# Side-chain swaps in a minibinder against an antitoxin domain protein

The target was the antitoxin Xre/MbcA/ParS-like toxin-binding domain-containing protein of Microbacterium sp. 77mftsu3.1.

Target sequence: MRPHLTHARSPSGRRAAHGNLVTTTNSRAGTRFLSAQTCQEHLGVTREELDVKVASRLVLQMTTSDGVTVYPEAQFTATGELLPGLADILSMLLRATFDEWTVFYWLTAPLDDFGGCTALDVLRLGNRSELDLIRAFAYDDASAWESTR

Starting binder: EEEEAAASAEEDEDGARVYRFTQEAIAREMVANLRRQVFDLFNERAAEGPIADPEEELDRLFALFFKRYEKYFKNMGVEFDDDLLEELRRPR

The two are predicted to dock like this:
Amino acid sequence: MRPHLTHARSPSGRRAAHGNLVTTTNSRAGTRFLSAQTCQEHLGVTREELDVKVASRLVLQMTTSDGVTVYPEAQFTATGELLPGLADILSMLLRATFDEWTVFYWLTAPLDDFGGCTALDVLRLGNRSELDLIRAFAYDDASAWESTR
Amino acid sequence: EEEEAAASAEEDEDGARVYRFTQEAIAREMVANLRRQVFDLFNERAAEGPIADPEEELDRLFALFFKRYEKYFKNMGVEFDDDLLEELRRPR
């Protein structure tokens, strides 16, 4: 039973009934993270430039418990560009927590308000009203995290 | 016993290096990260002055951080119980 690590319930992967959002439902395929080298190739930057982007909260980077530096693939579009609006979210959350894994979990958690879509799904496909709501969620959660630091 | 953090490196169609984490591996990173955050804060507070009951303070901090992330724990199937708390507060 404990600690028992079970997977979250998988959404169907169909288009939401309202709006254009589509859930990212491939829960069994695992989550893809990129190496620094692959991120450099996507962005056309040196490692030093990539590190500056990370320090500027333009790109999310995290380190595994065994010391491997990884970058969530889902923060990029299919053409290798960073999702528009991501930097705003990262700025709010990383100021409040300083912990990249917490921000990753926030970005990838299924949201009931969006039929199980994640914040990254909303950044990718959301309309103006949905984007405004995700920013409000980030602001609210960052404020709560600062009060518990 | 640290196997839960291991990532699989593989190449996609373009030869790019990709790490694939199962949901279980991600959950274990979440738990390891919680533990690290708690100990970092505990150590900061210990540097400010003596802690009267270190074990009770650690329990309080773990409960606080779990409450902060409980939606994500529930979503990942992780239950915060006494056995997990006992494991988390042990030094490594």
């Amino acid at each position: 039973m404990r600690p028992h690590l079970t997977h979250a319930r998988s959404p169907s992967g169909r288009r939401a009934a309202h709006g254009n959002l589509v859930t990212t439902t491939n829960s069994r395929a695992g989550t893809r993270f990129l190496s620094a080298q692959t991120c450099q190739e996507h962005l056309g930057v040196t490692r030093e430039e990539l590190d500056v982007k990370v320090a500027s909260r333009l790109v999310l980077q995290m380190t595994t418990s065994d010391g491997v530096t990884v970058y969530p693939e889902a923060q990029f579009t299919a053409t290798g560009e960073l999702l528009p609006g991501l930097a705003d979210i990262l700025s709010m959350l990383l100021r409040a927590t300083f912990d990249e894994w917490t921000v990753f979990y926030w970005l990838t958690a299924p949201l009931d308000d969006f039929g199980g879509c994640t914040a990254l799904d909303v950044l990718r496909l959301g309309n103006r009203s949905e984007l405004d709501l995700i920013r409000a969620f980030a602001y609210d959660d960052a404020s709560a995290w600062e009060s518990t630091r | 016993e640290e196997e839960e953090a291991a990532a699989s490196a593989e190449e996609d169609e373009d030869g790019a290096r990709v790490y694939r984490f199962t949901q279980e591996a991600i959950a274990r990173e979440m738990v390891a990260n919680l533990r690290r955050q708690v100990f970092d804060l505990f150590n900061e507070r210990a540097a400010e002055g003596p802690i009267a009951d270190p074990e009770e303070e650690l329990d309080r901090l773990f409960a606080l951080f779990f409450k902060r992330y409980e939606k994500y724990f529930k979503n990942m199937g992780v239950e915060f119980d006494d056995d997990l708390l006992e494991e988390l507060r042990r030094p490594r």

All structures and binding effects described here were computed, not measured.

## The second helix and neighbouring positions

In the Y69K variant of round 1, the binder's predicted hold on the target was about unchanged from that of the parent, the best design so far. Tyr69, in the binder's second helix, had hydrogen-bonded to target Thr102. Lysine still lay against Thr102 and formed a salt bridge with target Asp99, perhaps offsetting backbone bonds lost as the pose shifted.

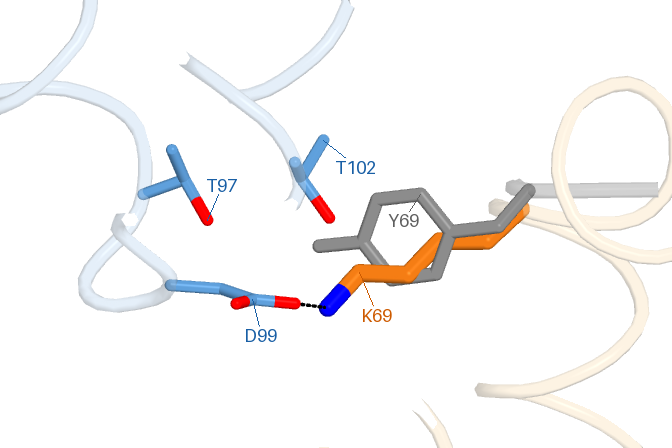
Y69K near target Asp99 and Thr102, with the old side chain gray, the new one orange and target residues blue. Only one of the repeated predictions is pictured each time, with dashes for its possible hydrogen bonds; a bond that most other predictions lack is treated as absent in the text.

Round 2 combined A5V, A27S, R36K and R68K, and predicted binding moved in neither direction. Binder position 27 left target Leu5 and position 36 lost its salt bridge to target Asp99, while Lys68 touched both Trp145 and Thr148 of the target. The lost contacts were apparently dispensable or compensated.

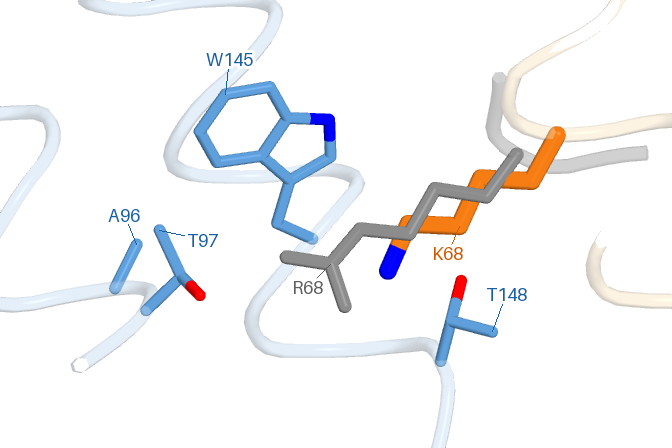
R68K near target Trp145 and Thr148.

In terms of predicted binding, L64D left the binder on par with the parent in round 3. Aspartate gave up the leucine's contact with target Thr148, but in the shifted pose binder Arg68 bonded to that residue's backbone. The starting design remained the parent.

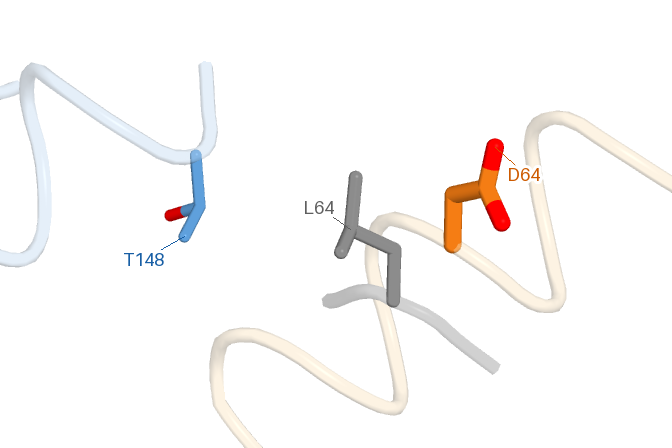
L64D beside target Thr148.

## The first helix and the adjoining strand

In round 4, the I26L, Q37E, D40A and Y72F variant had a stronger predicted hold and became the parent. In the binder's first helix, Leu26 reached target Phe33, Glu37 added a hydrogen bond to the backbone of target Phe98, and Ala40 met Phe98 where aspartate had made no steady contact. Binder Phe72 kept the tyrosine's partners, target Tyr105, Trp106 and Ala109. Better coverage of Phe98 plausibly helped, although no swap was tested alone.

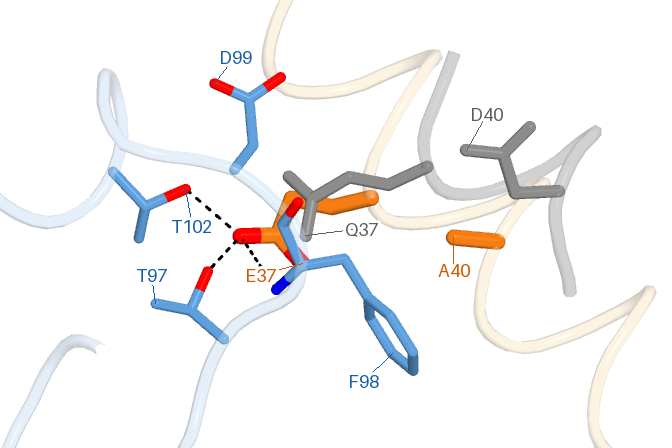
Q37E and D40A near target Phe98, Asp99 and Thr102.

Round 5 brought R17P, L26I, E37Q and A40D, and predicted binding went down. Binder Pro17, lacking an amide hydrogen, lost the strand's backbone bond to target Thr38. Ile26 touched more aromatic residues, but Gln37 only grazed target Phe98 and Asp40 left it, consistent with that ring needing cover.

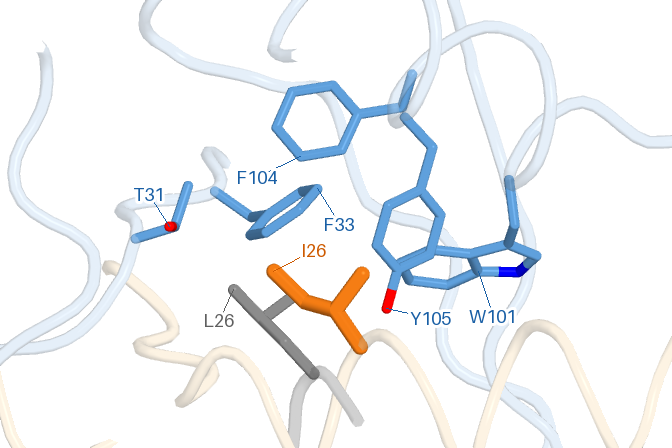
L26I among target Phe33, Trp101, Phe104 and Tyr105.

For binding the target, T22S, E29F, L41M and E44I were predicted to make the round 6 binder far inferior to the parent. Binder Glu29 had hydrogen-bonded to the side chain and backbone of target Ser65, which phenylalanine could not do, and only contact with target Trp101 survived. Positions 41 and 44 both left target Phe98, and the latter lost a salt bridge to target Arg149.

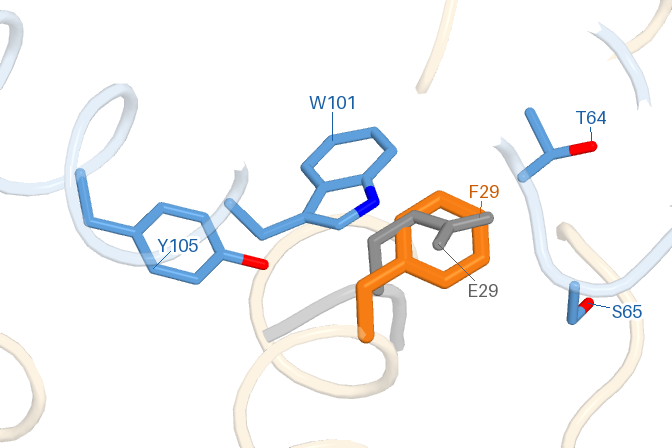
E29F near target Thr64, Ser65 and Trp101.

With R20W, L26H, E37G and L64H in round 7, the modelled hold was far weaker. Binder Trp20 lay against target Thr31 and Arg32, His26 added a hydrogen bond to target Tyr105, and His64 stayed on target Thr148. Gly37, however, forfeited the bonds to target Phe98 and Thr102 and may have loosened the helix.

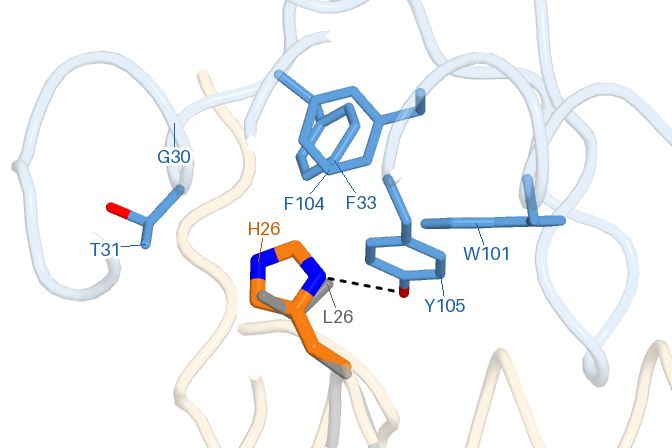
L26H near target Phe33, Phe104 and Tyr105.

## The amino terminus, strand and aromatic face

Round 8 tested E2K, and predicted binding stayed level. Neither residue at this loop position touched the target steadily, which probably explained why reversing the charge mattered little.

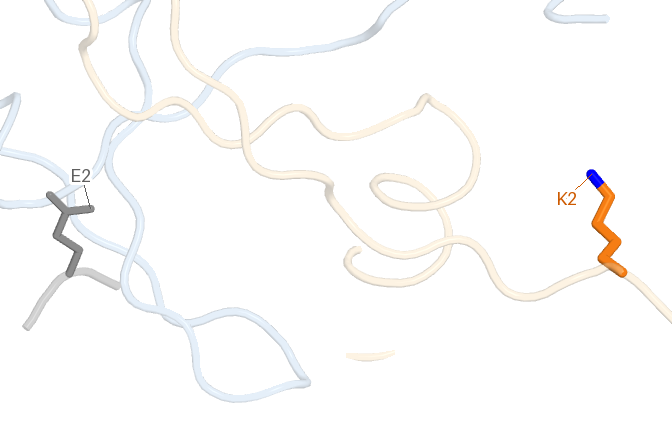
E2K, with the old binder laid onto the new pose and no target residue close enough to draw.

In round 9, A16G, R17I, R68N and F72Y made the binder inferior to the parent in predicted binding. Binder Ile17 gained backbone bonds to target Ser35, and Tyr72 kept the phenylalanine's partners. The shorter Asn68 no longer reached target Trp145, and binder Asn33 lost target Thr102 and Tyr105, suggesting that losses along the helices outweighed better strand pairing.

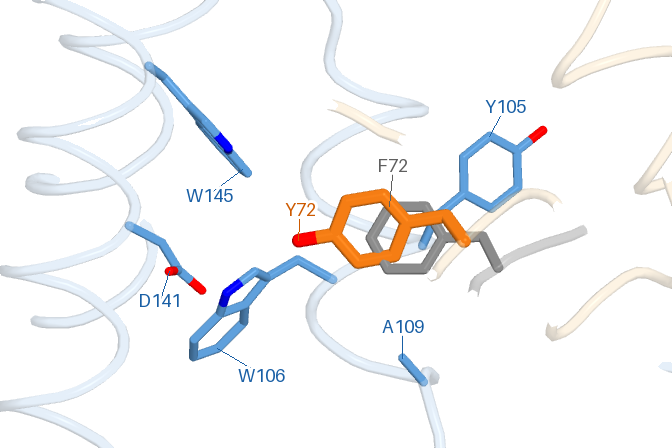
F72Y near target Tyr105, Trp106 and Ala109.

## The first helix and its flanks

The A16S, R17L, L26S and E37Y variant of round 10 had a far weaker predicted hold. No reliable pose emerged, so contacts could not explain the result. A small polar serine replacing binder Leu26 and a bulky ring replacing Glu37 were both plausible liabilities.

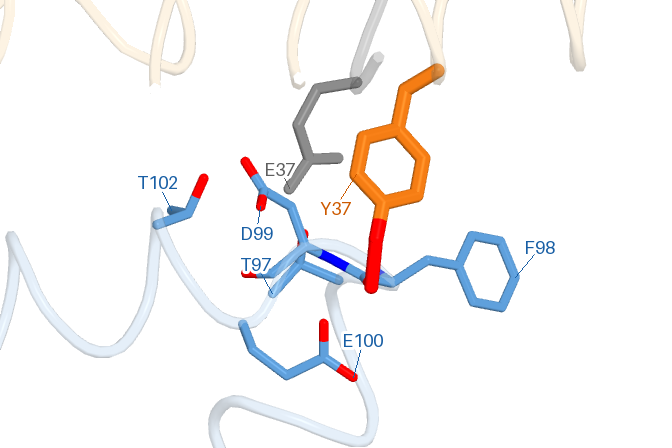
E37Y near target Phe98, Asp99 and Thr102.

Round 11 made the single swap E29D, and predicted binding fell steeply. The binder could no longer be placed with confidence. Aspartate kept the charge but was one methylene shorter, so binder Glu29 probably mattered for its reach, lying along target Thr64 and Trp101 while bonding to Ser65.

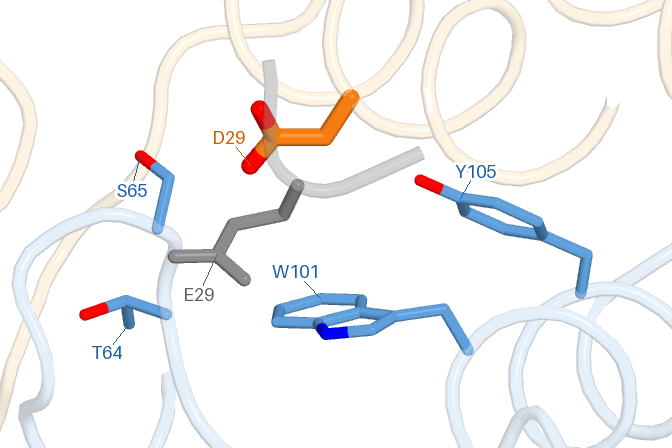
E29D near target Thr64, Ser65 and Trp101.

In computed binding, A32G left the round 12 binder below the parent. Binder Ala32 had only brushed target Ser65, yet with glycine the neighbouring Asn33 lost target Tyr105, and binder Asp12 lost its salt bridge to target Arg32. Glycine's low helix propensity offered a likelier explanation than the missing methyl contact.

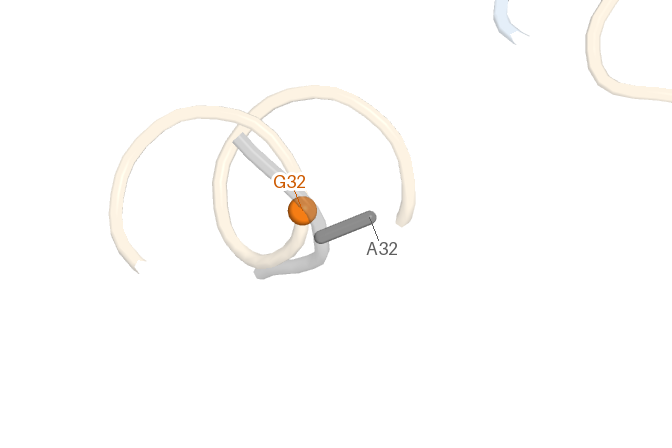
A32G, with the old binder laid onto the new pose and no target residue near enough to show.

In round 13, the E2D, R36Y, E37D and R45E variant was predicted to hold the target far more weakly. Binder Tyr36 lost the salt bridge to target Asp99, and Glu45 the bond to the backbone of target Thr148. The shorter Asp37 lost the bonds to target Phe98 and Thr102 and sat near the like-charged Asp99. Since the bridge had also vanished in round 2 without net cost, position 37 was the stronger suspect.

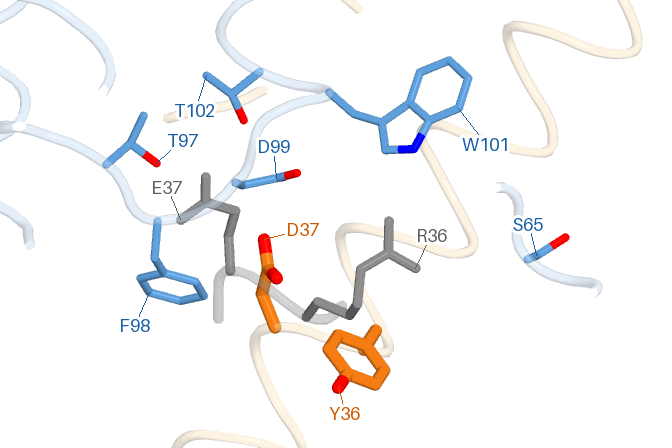
E37D and R36Y near target Phe98, Asp99 and Thr102.

## The two helices and the target's aromatic residues

Round 14 introduced K71R, and predicted binding went up, making this variant the parent. Binder Lys71 had grazed target Pro110 and Leu111, and the larger arginine also brushed Trp106, Ala109 and Asp141. Binder Tyr69 meanwhile gained target Trp145 and lost its hydrogen bond to Thr102. Arginine may have suited this mixed aromatic and acidic edge, but such light contacts explained the gain only partly.

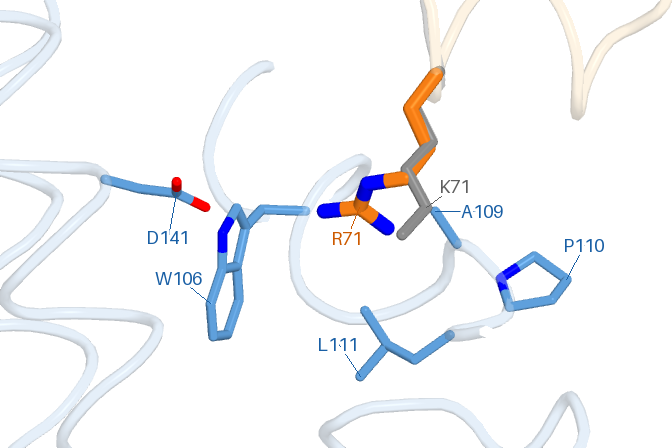
K71R near target Trp106, Pro110, Leu111 and Asp141, with the old binder laid onto the new pose.

As modelled, R20Q, L26F, Y69E and F72I made the round 15 binder far inferior to the parent in binding. Binder Gln20 lost the bond to the backbone of target Ala29, and Phe26 left target Trp101 while reaching Phe104. Glu69 and Ile72 both left target Trp145, and Ile72 also lost Trp106 and Ala109, suggesting that the second helix needed broad side chains there.

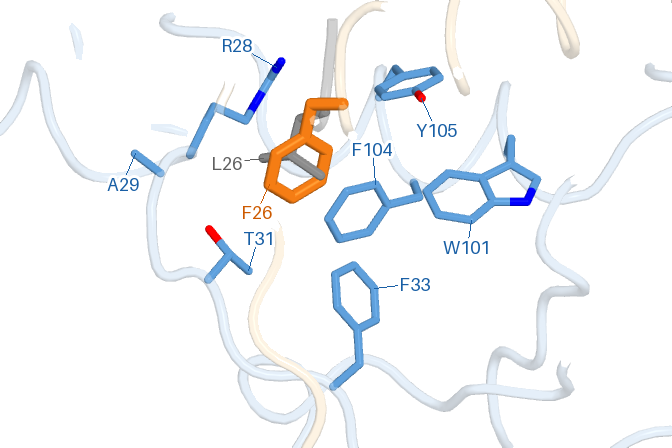
L26F near target Arg28, Thr31, Phe33 and Phe104.

With E1K, L26F, A32F and E44Y in round 16, the predicted hold was far weaker. Binder Phe32 met target Ser65, and Tyr44 added target Arg149. Phe26, however, lost target Thr31, Trp101 and the backbone bond to Tyr105, and binder Arg17 lost its bond to target Thr38. The added bulk may have pushed the binder into its shifted pose.

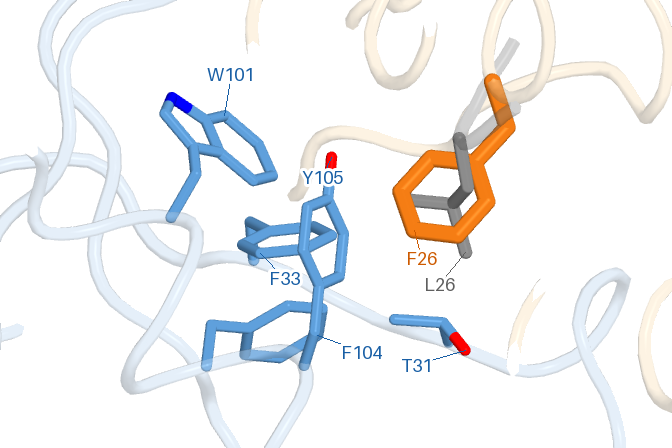
L26F near target Phe33, Phe104 and Tyr105.

## The resulting interface

The best design came from round 14 and carried I26L, Q37E, D40A, K71R and Y72F. Its interface was modelled with confidence, and its predicted binding was far better than that of the start.

Final binder: EEEEAAASAEEDEDGARVYRFTQEALAREMVANLRREVFALFNERAAEGPIADPEEELDRLFALFFKRYERFFKNMGVEFDDDLLEELRRPR

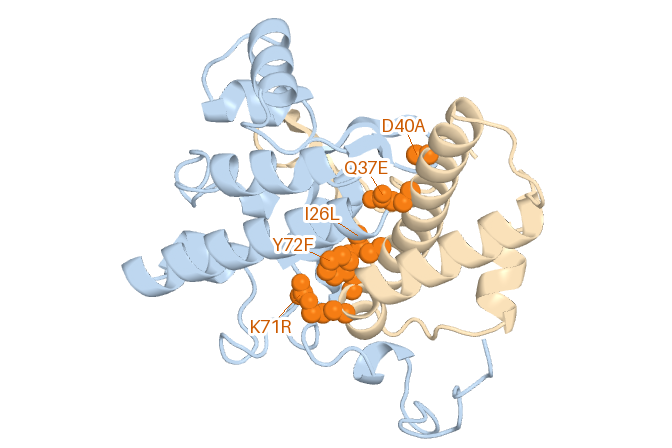
The final complex, with the target pale blue, the binder pale orange and side chains differing from the start as orange spheres.

The predictions favored a binder strand that paired through Arg17, Tyr19 and Phe21 with target Ser35, Phe33 and Thr31, although the latter two binder positions were never varied. On the first helix, the clearest preference was for glutamate at 29, long enough to reach target Ser65, with alanine over glycine at 32. Swaps made in groups pointed less certainly to leucine at 26 among the target's aromatic rings, and to glutamate at 37 and alanine at 40 against target Phe98, alongside Leu41 and Glu44.

On the second helix, the predictions favored arginine over lysine at 71 and, more tentatively, an aromatic ring at 72 against target Tyr105, Trp106 and Trp145. Binder positions 2 and 64 tolerated a change of charge, and 69 accepted lysine. The changes to avoid were shortened acids at 29 and 37, glycine in the first helix and, on the evidence of combined swaps, proline at 17 and bulky rings at 26, 29 or 37.